A binder at this site has to cover a patch of aromatic and aliphatic side chains while accommodating the charged and hydrogen-bonding groups around it. The target was a NusG-like N-terminal domain-containing protein from Planctomycetota, possibly a single domain of it. All structures and changes in binding described here came from computation, not experiment.

Target sequence: MLKLSENPAILTSEVESLAELTGTWWIAHTKARFEKVFAWDMLSRGIGYFLPMWEKVIFSGGRKRRVMMPLFTSYVFFCGTDEDRYRAMATNRLCQTIEVFDQDRLVQELTRIEKALVGKAIIDHYPHLPVGGRCRITSGPMMGTEGVVIERNNTKARMVLEVTILGRGALIEIDADLLEHID

Starting binder, a 69-residue helical minibinder: DEEREAFEAILFARLAIFAARARLDRERGVLDEEAARDVFEYFKEKARRHGLPEVEETAEELEEFLLSQ

Here is the predicted structure of the unmutated complex.
Amino acid sequence: MLKLSENPAILTSEVESLAELTGTWWIAHTKARFEKVFAWDMLSRGIGYFLPMWEKVIFSGGRKRRVMMPLFTSYVFFCGTDEDRYRAMATNRLCQTIEVFDQDRLVQELTRIEKALVGKAIIDHYPHLPVGGRCRITSGPMMGTEGVVIERNNTKARMVLEVTILGRGALIEIDADLLEHID
Amino acid sequence: DEEREAFEAILFARLAIFAARARLDRERGVLDEEAARDVFEYFKEKARRHGLPEVEETAEELEEFLLSQ
Repeated sequence: MLKLSENPAILTSEVESLAELTGTWWIAHTKARFEKVFAWDMLSRGIGYFLPMWEKVIFSGGRKRRVMMPLFTSYVFFCGTDEDRYRAMATNRLCQTIEVFDQDRLVQELTRIEKALVGKAIIDHYPHLPVGGRCRITSGPMMGTEGVVIERNNTKARMVLEVTILGRGALIEIDADLLEHID
Repeated sequence: DEEREAFEAILFARLAIFAARARLDRERGVLDEEAARDVFEYFKEKARRHGLPEVEETAEELEEFLLSQ
């Protein structure tokens, strides 16, 4: 059973809605698996954050568990002053912070995500395609392309892959039904 | 409906994340422009398939801004 004390809130508990946060929005590109600990660090420092997560149901040892999974693997949104941006980097949880081009549009869309996450339960239909697993695209224009699962979106049966295109990594989102595990 | 609106918002957020990373890579002189075009085309095609013209337009504008000569 999922314990709430083991996960940070999706939105910093200092506000009731995302739109109440003031300041500049940045994207925190976290080190692998540091999304939740970074959110805790933001809360302890009084820096507003938004970590959208979905509920994954798994079965382990004959027991049903509910695990909160980041919707955008390795990314947390945060909002504050330029000093807060430096303080976020000082946590040592981040690869980088990234400036957002259209602040108003970002807030609008994140607010829609916040609204959509209320009350949703998500069941993992693709346990064979875990984050970090290697996979191959089985049909469509990118058939045969291999990649690593970076993010899972069980609500839409979608996966985000990091693939190598011409010697560089790229992120793509693809229907989970088009993927096969190759490890 | 709410599901469509959530899908659009999530797709936009992913596009914004990608574009922000690509902008940083360009500033560092390490952006693979052909790979980035493939990713922008992915977003445009996905937006078209789901009837999301504002996301498609955003992807076109970001691609032109980041990859134009």

The binder's first helix formed the starting interface. Its A9, I10, F12, A13 and I17 lay against a target surface that included F72, Y75, F77, E109 and I113, while R21, L24 and R28 reached toward target Y75, Q96 and I98. Each round mutated the best design so far, the parent sequence, and was compared with it. All mutations were in the binder.

Round 1 tried R14->I, which was predicted to impair binding. The arginine, in helix 1, had rested on target F72, and the variant could not be placed reliably. A branched isoleucine may substitute poorly for a long, flexible chain lying along that ring.

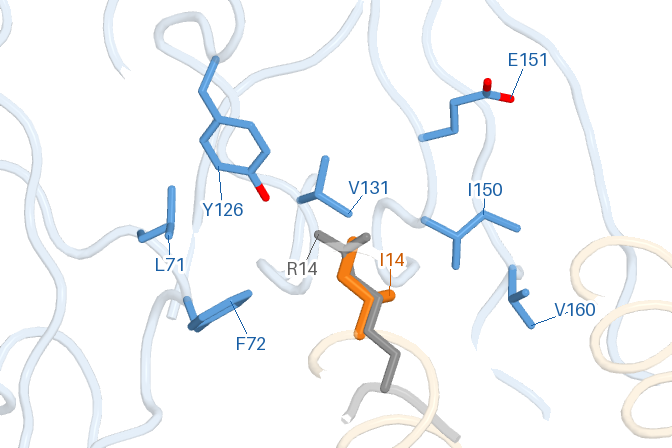
R14->I near target L71 and F72, with the old side chain gray, the new one orange and target residues blue. These views use one predicted model apiece and draw its polar contacts as dashes; the discussion ignores those that don't recur across predictions.

Round 2 combined A20->Q with V30->A and underperformed badly in silico. A20 had sat against target I98, whereas V30, in a loop, had no consistent contact. No dependable binding mode emerged. Glutamine may have crowded I98, though the loop mutation could also have contributed.

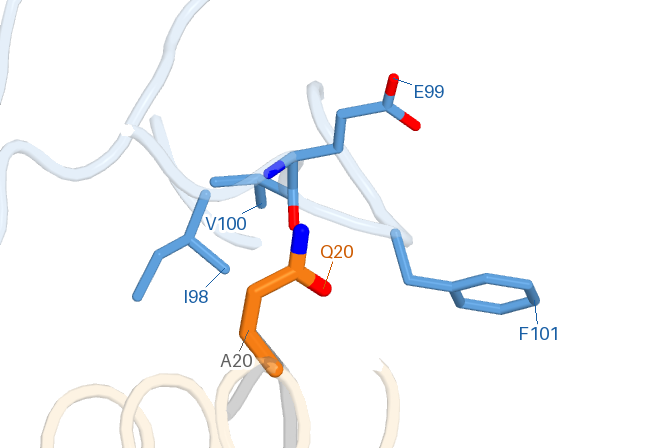
A20->Q overlaid on the parent's pose, near target I98, E99, V100 and F101.

With A9->K and T58->V in round 3, predicted affinity fell steeply. A9 had nestled against target E109 and I113, and T58 in helix 3 had only grazed target R105. Lysine might have paired with E109, but the complex was left unresolved, perhaps because so long a side chain did not fit.

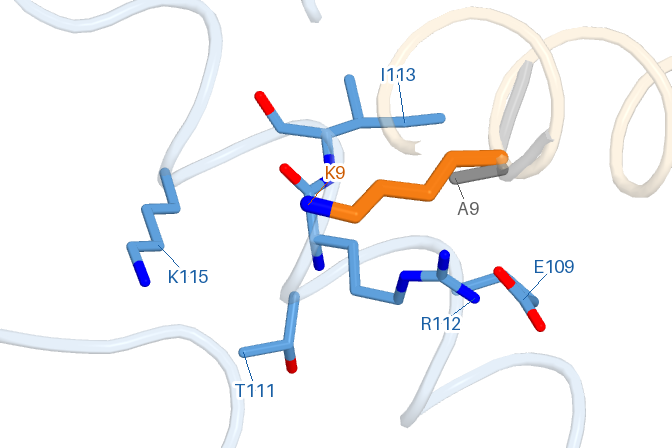
A9->K overlaid on the parent's pose, near target E109, R112 and I113.

Round 4 introduced I17->A, A20->Q and E34->K, and came out far behind in the prediction. I17 had filled the space among target I27, F72, Y75 and F77, while E34 in helix 2 had no regular partner. The variant had no trustworthy placement. Alanine would leave much of that hydrophobic space empty, but the repeated glutamine at 20 was also a suspect.

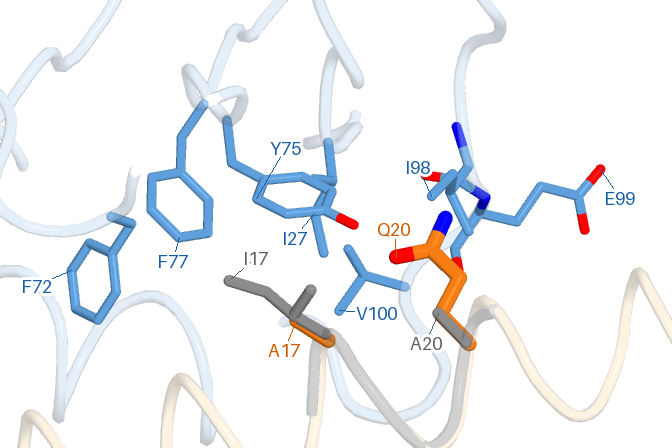
I17->A and A20->Q overlaid on the parent's pose, near target I27, F72, Y75, F77 and I98.

In round 5, F7->L and E8->R left predicted affinity about level, and the parent stayed. Neither residue at 7 touched the target consistently. E8 had formed a salt bridge with target R112 while sitting near the like-charged E109. Arginine reversed this, pairing with E109 and lying against R112, so attraction and repulsion probably just traded places.

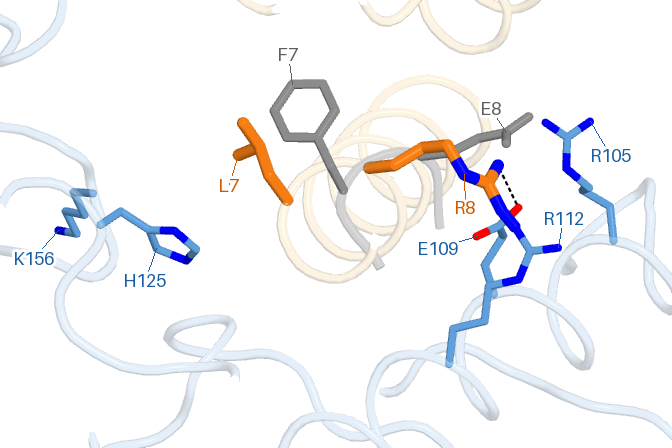
E8->R and F7->L, with target R105, E109, R112 and H125.

Round 6 tested A9->L alone, and it scored far below the parent. The alanine's snug contact with target E109 and I113 gave way to an uncertain complex. Since leucine is uncharged and favors helices, its size was the likeliest problem.

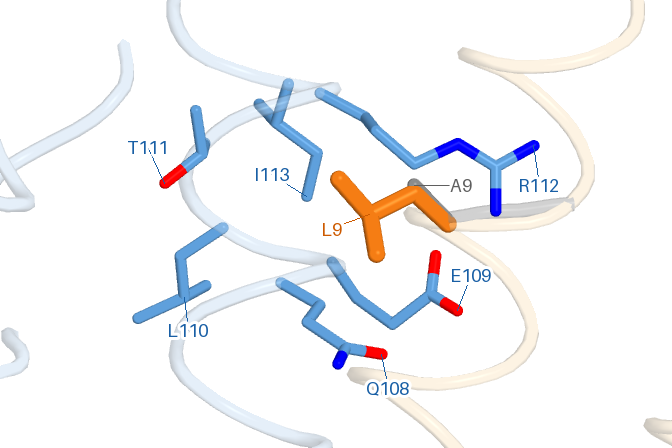
A9->L overlaid on the parent's pose, near target E109, L110, R112 and I113.

Round 7 paired E3->D with E8->Y and came out behind in the prediction, without a reliable binding mode. E3 had no lasting contact. Tyrosine at 8 could form neither the glutamate's salt bridge to target R112 nor the arginine's to E109, which may have mattered, although aspartate also suits helices less well than glutamate.

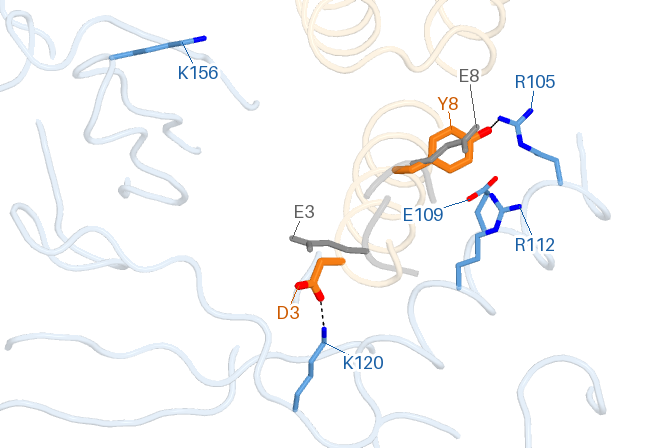
E8->Y and E3->D, with target R105, E109, R112 and K120.

I17->W, L24->H and K46->Y made up round 8, and together were predicted to impair binding severely. I17 had occupied the target's aromatic patch, L24 had leaned on target Q96, and K46 in helix 2 had no steady partner. The complex could not be modelled convincingly. Tryptophan may have overfilled the space at 17, but its effect was not isolated.

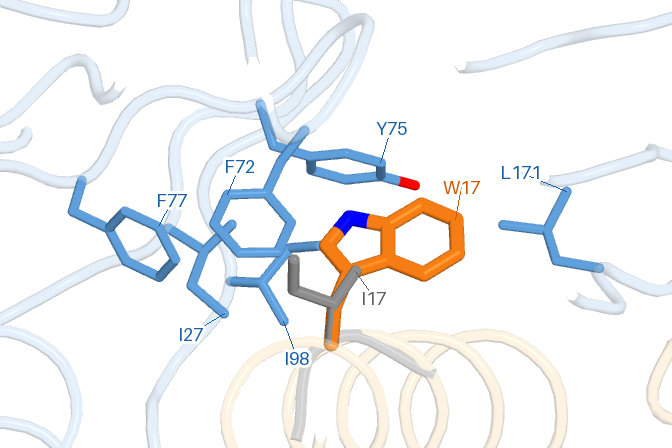
I17->W overlaid on the parent's pose, near target I27, F72, Y75 and F77.

Round 9 brought E3->A and R21->E, and predicted affinity rose. R21 had hydrogen-bonded to target Y75 and rested on I98. Glutamate kept both interactions, packed against Y75 and added hydrogen bonds to target H29 and Q96, plausibly because a carboxylate accepts well from these donors. A3 only brushed target I122, so position 21 was the likelier source of the gain. Both mutations entered the parent sequence.

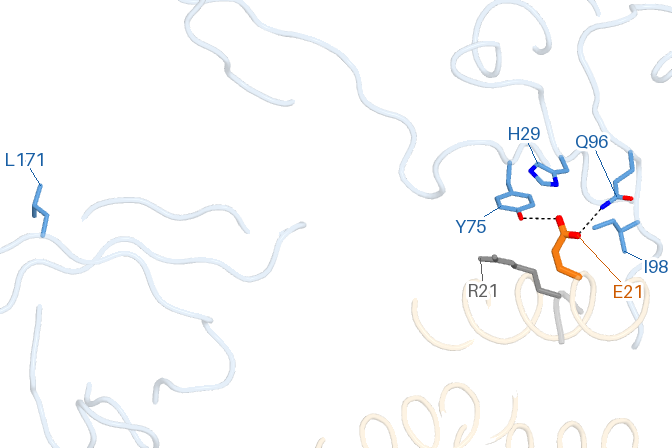
R21->E among target H29, Y75, Q96 and I98.

Round 10, with A3->P and E21->N, scored far below this new parent and gave no credible placement. Asparagine is shorter than glutamate and neutral, so it may have failed to span target H29, Y75 and Q96. Proline could also have disturbed the start of helix 1.

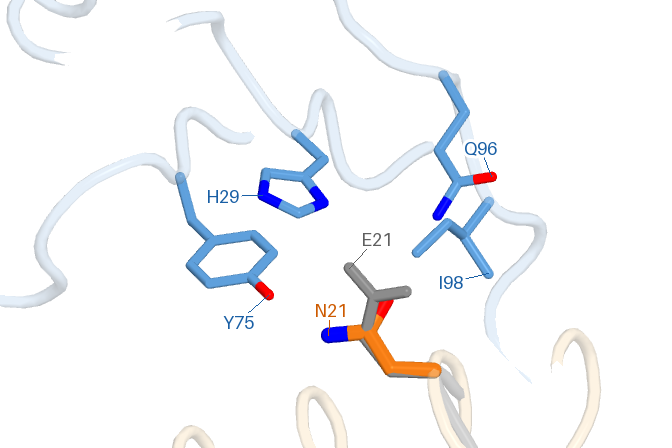
E21->N overlaid on the parent's pose, near target H29, Y75, Q96 and I98.

F12->M, E21->Y and L24->K underperformed in silico in round 11. Methionine kept the phenylalanine's contacts with target R105 and E109. Tyrosine at 21 still hydrogen-bonded to H29, but only packed against Y75 and lost the bond to Q96. K24 bonded to Q96, while binder R28 let go of it, and the binder shifted, bringing its R23 onto target F101. The thinner network at 21 may have outweighed the new contacts.

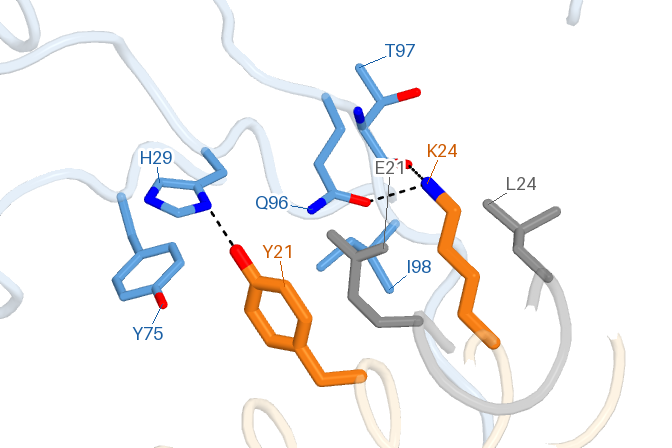
E21->Y and L24->K, with target H29, Y75, Q96 and I98.

Round 12 made the single mutation L24->N, which was predicted to improve binding and was kept. Leucine had merely leaned on target Q96, whereas asparagine hydrogen-bonded to it and touched I98. The binder also shifted: its A19 and R23 met target F101, R23 bonded to the E99 backbone, and E8 no longer lay close to E109. The benefit probably came from this repositioning as well as the amide pairing.

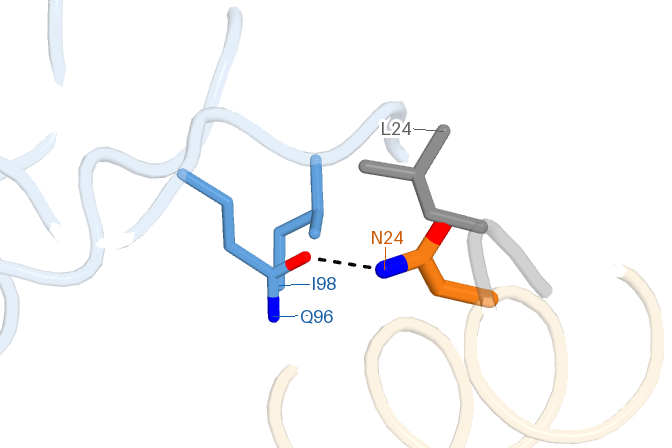
L24->N beside target Q96 and I98.

In round 13, A3->Q and A9->E sent predicted affinity sharply down, leaving the binding mode undetermined. A3 had no stable contact by then, but A9 was tucked against target E109, R112 and I113. As with lysine and leucine, added bulk was a plausible cause, here with possible repulsion from E109.

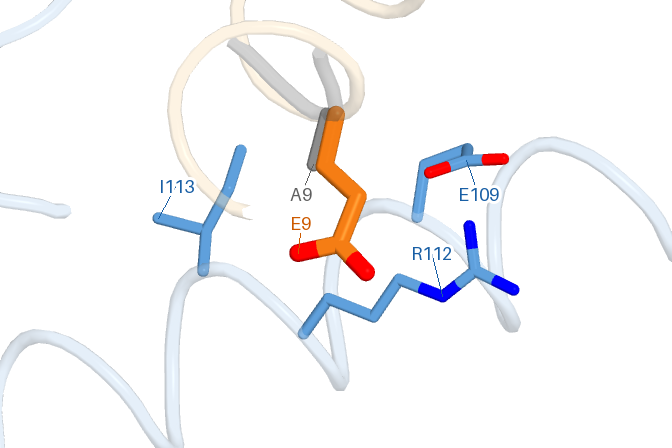
A9->E overlaid on the parent's pose, near target E109, R112 and I113.

Round 14 tried R28->N with L62->I, which scored about even with the parent and was not retained. Asparagine lost the arginine's hydrogen bond to target Q96, suggesting that this bond was dispensable. In helix 3, isoleucine lay on target F101 as leucine had.

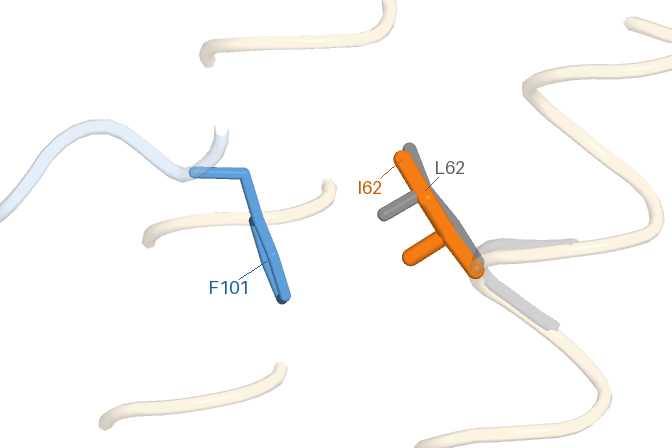
L62->I beside target F101, with the old binder overlaid on the new pose.

Round 15 combined A13->V, R14->E and F65->R, and outperformed the parent in silico. A13 had touched only target F72, while valine also reached F77 and L110, apparently filling spare hydrophobic space. E14 stayed on F72 but gave up a bond R14 had been making to the L71 backbone, and R65 in helix 3 lay on F101 as phenylalanine had. Binder A3 and F7 also met target H125, and K46 paired with target D175. All three mutations were carried forward, with no way to divide the credit.

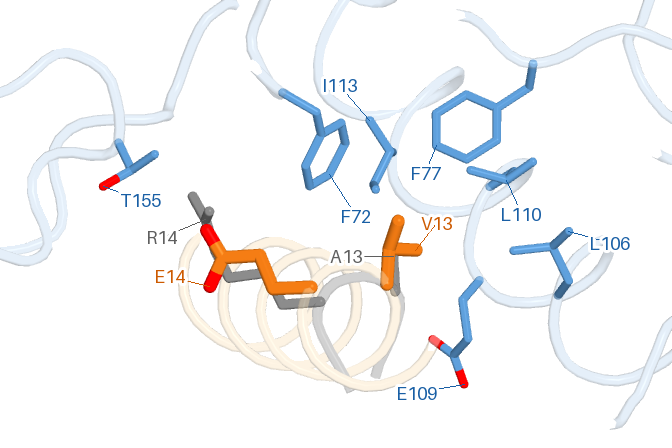
A13->V and R14->E, with target F72, F77, L110 and I113.

F12->Y and L62->Y came out ahead in the prediction in round 16 and joined the parent sequence. Y12 kept the contacts with target R105 and E109 and added L106, while Y62 remained on F101. Tyrosine, a ring with a polar tip, may suit these partly exposed positions. Binder V13 now reached target I113, R23 bonded to the V100 backbone and T58 bonded to R105. Meanwhile I17 lost contact with target I27, and K46 lost salt bridges to D175 and D177.

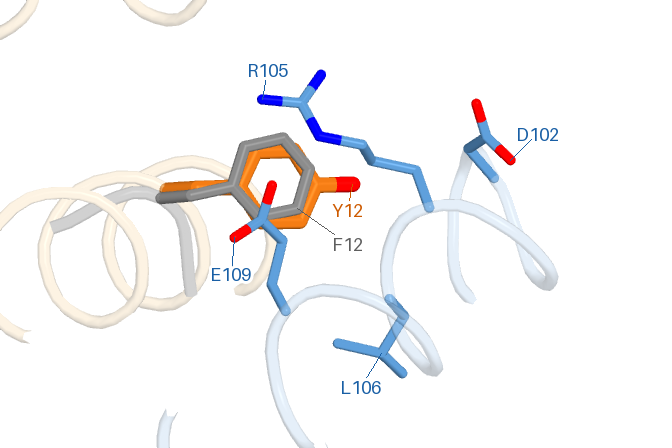
F12->Y near target D102, R105, L106 and E109.

Round 17 applied A9->V and N24->T, and predicted affinity fell. Valine kept the alanine's neighbors, target E109, R112 and I113, but binder I10 and V13 both lost touch with I113, as though the helix had been propped away. Threonine lacked the asparagine's hydrogen bond and only skimmed target Q96 and I98. Either change could have been responsible.

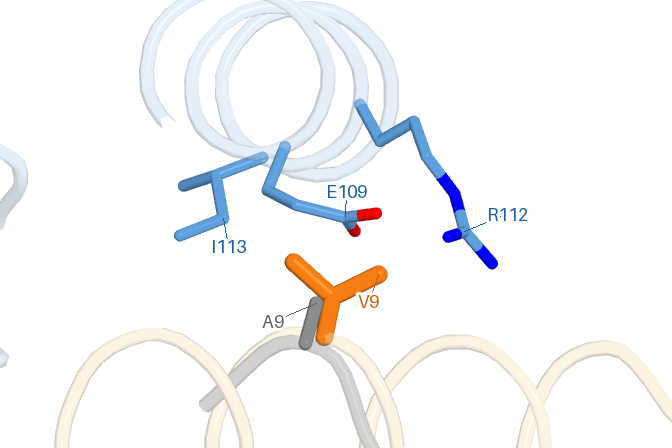
A9->V against target E109, R112 and I113.

Round 18 introduced A3->L, V13->Y and Y62->V, which scored far below the parent, with no settled binding mode. V13 had been enclosed by target F72, F77, L110 and I113, where tyrosine was probably too large. Valine at 62 would also offer less surface to target F101, while A3 had no consistent contact to lose.

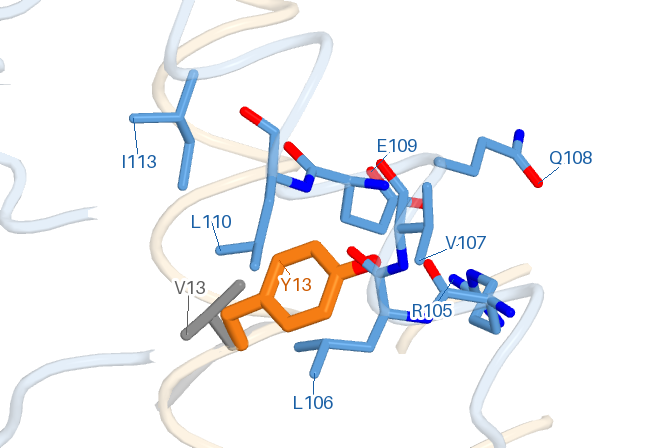
V13->Y overlaid on the parent's pose, near target L106, E109, L110 and I113.

The best design was therefore the one from round 16, carrying E3->A, F12->Y, A13->V, R14->E, R21->E, L24->N, L62->Y and F65->R. It came out far ahead of the start in predicted binding, with a confidently modelled interface.

Final sequence: DEAREAFEAILYVELAIFAAEARNDRERGVLDEEAARDVFEYFKEKARRHGLPEVEETAEEYEERLLSQ

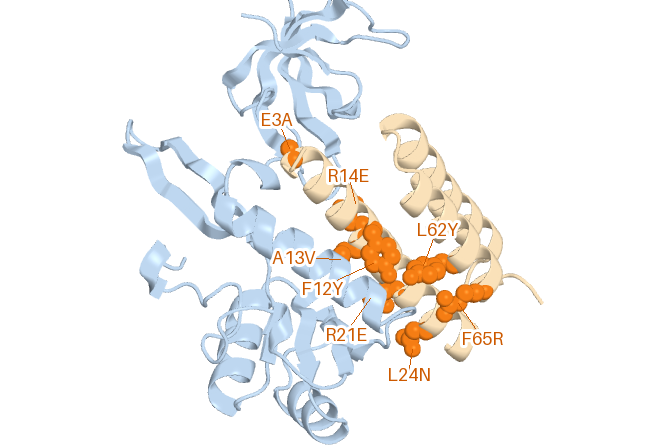
The final complex, with the target pale blue, the binder pale orange and side chains that differ from the start as orange spheres.

For this target, the predictions favor a helix with closely sized hydrophobic side chains over target F72, F77, L110 and I113. That means alanine at binder position 9, valine at 13, and the original I10 and I17, with A20 against target I98. Every enlargement at 9 did worse in the prediction. So did variants with tyrosine at 13, alanine or tryptophan at 17, or glutamine at 20, although those always came with other mutations.

Toward target H29, Y75 and Q96, the predictions favor polar groups of the right reach: glutamate at 21 and asparagine at 24. Around the edges, the best model placed Y12 by target R105 and L106, and R23, Y62 and R65 around target F101, while binder R49 and H50 engaged target D177. Position 14 accommodated arginine or glutamate on F72 but disfavored isoleucine, and either charge appeared acceptable at 8. The main things to avoid are extra bulk where helix 1 lies closest to the target and loss of the hydrogen bonds at 21 and 24.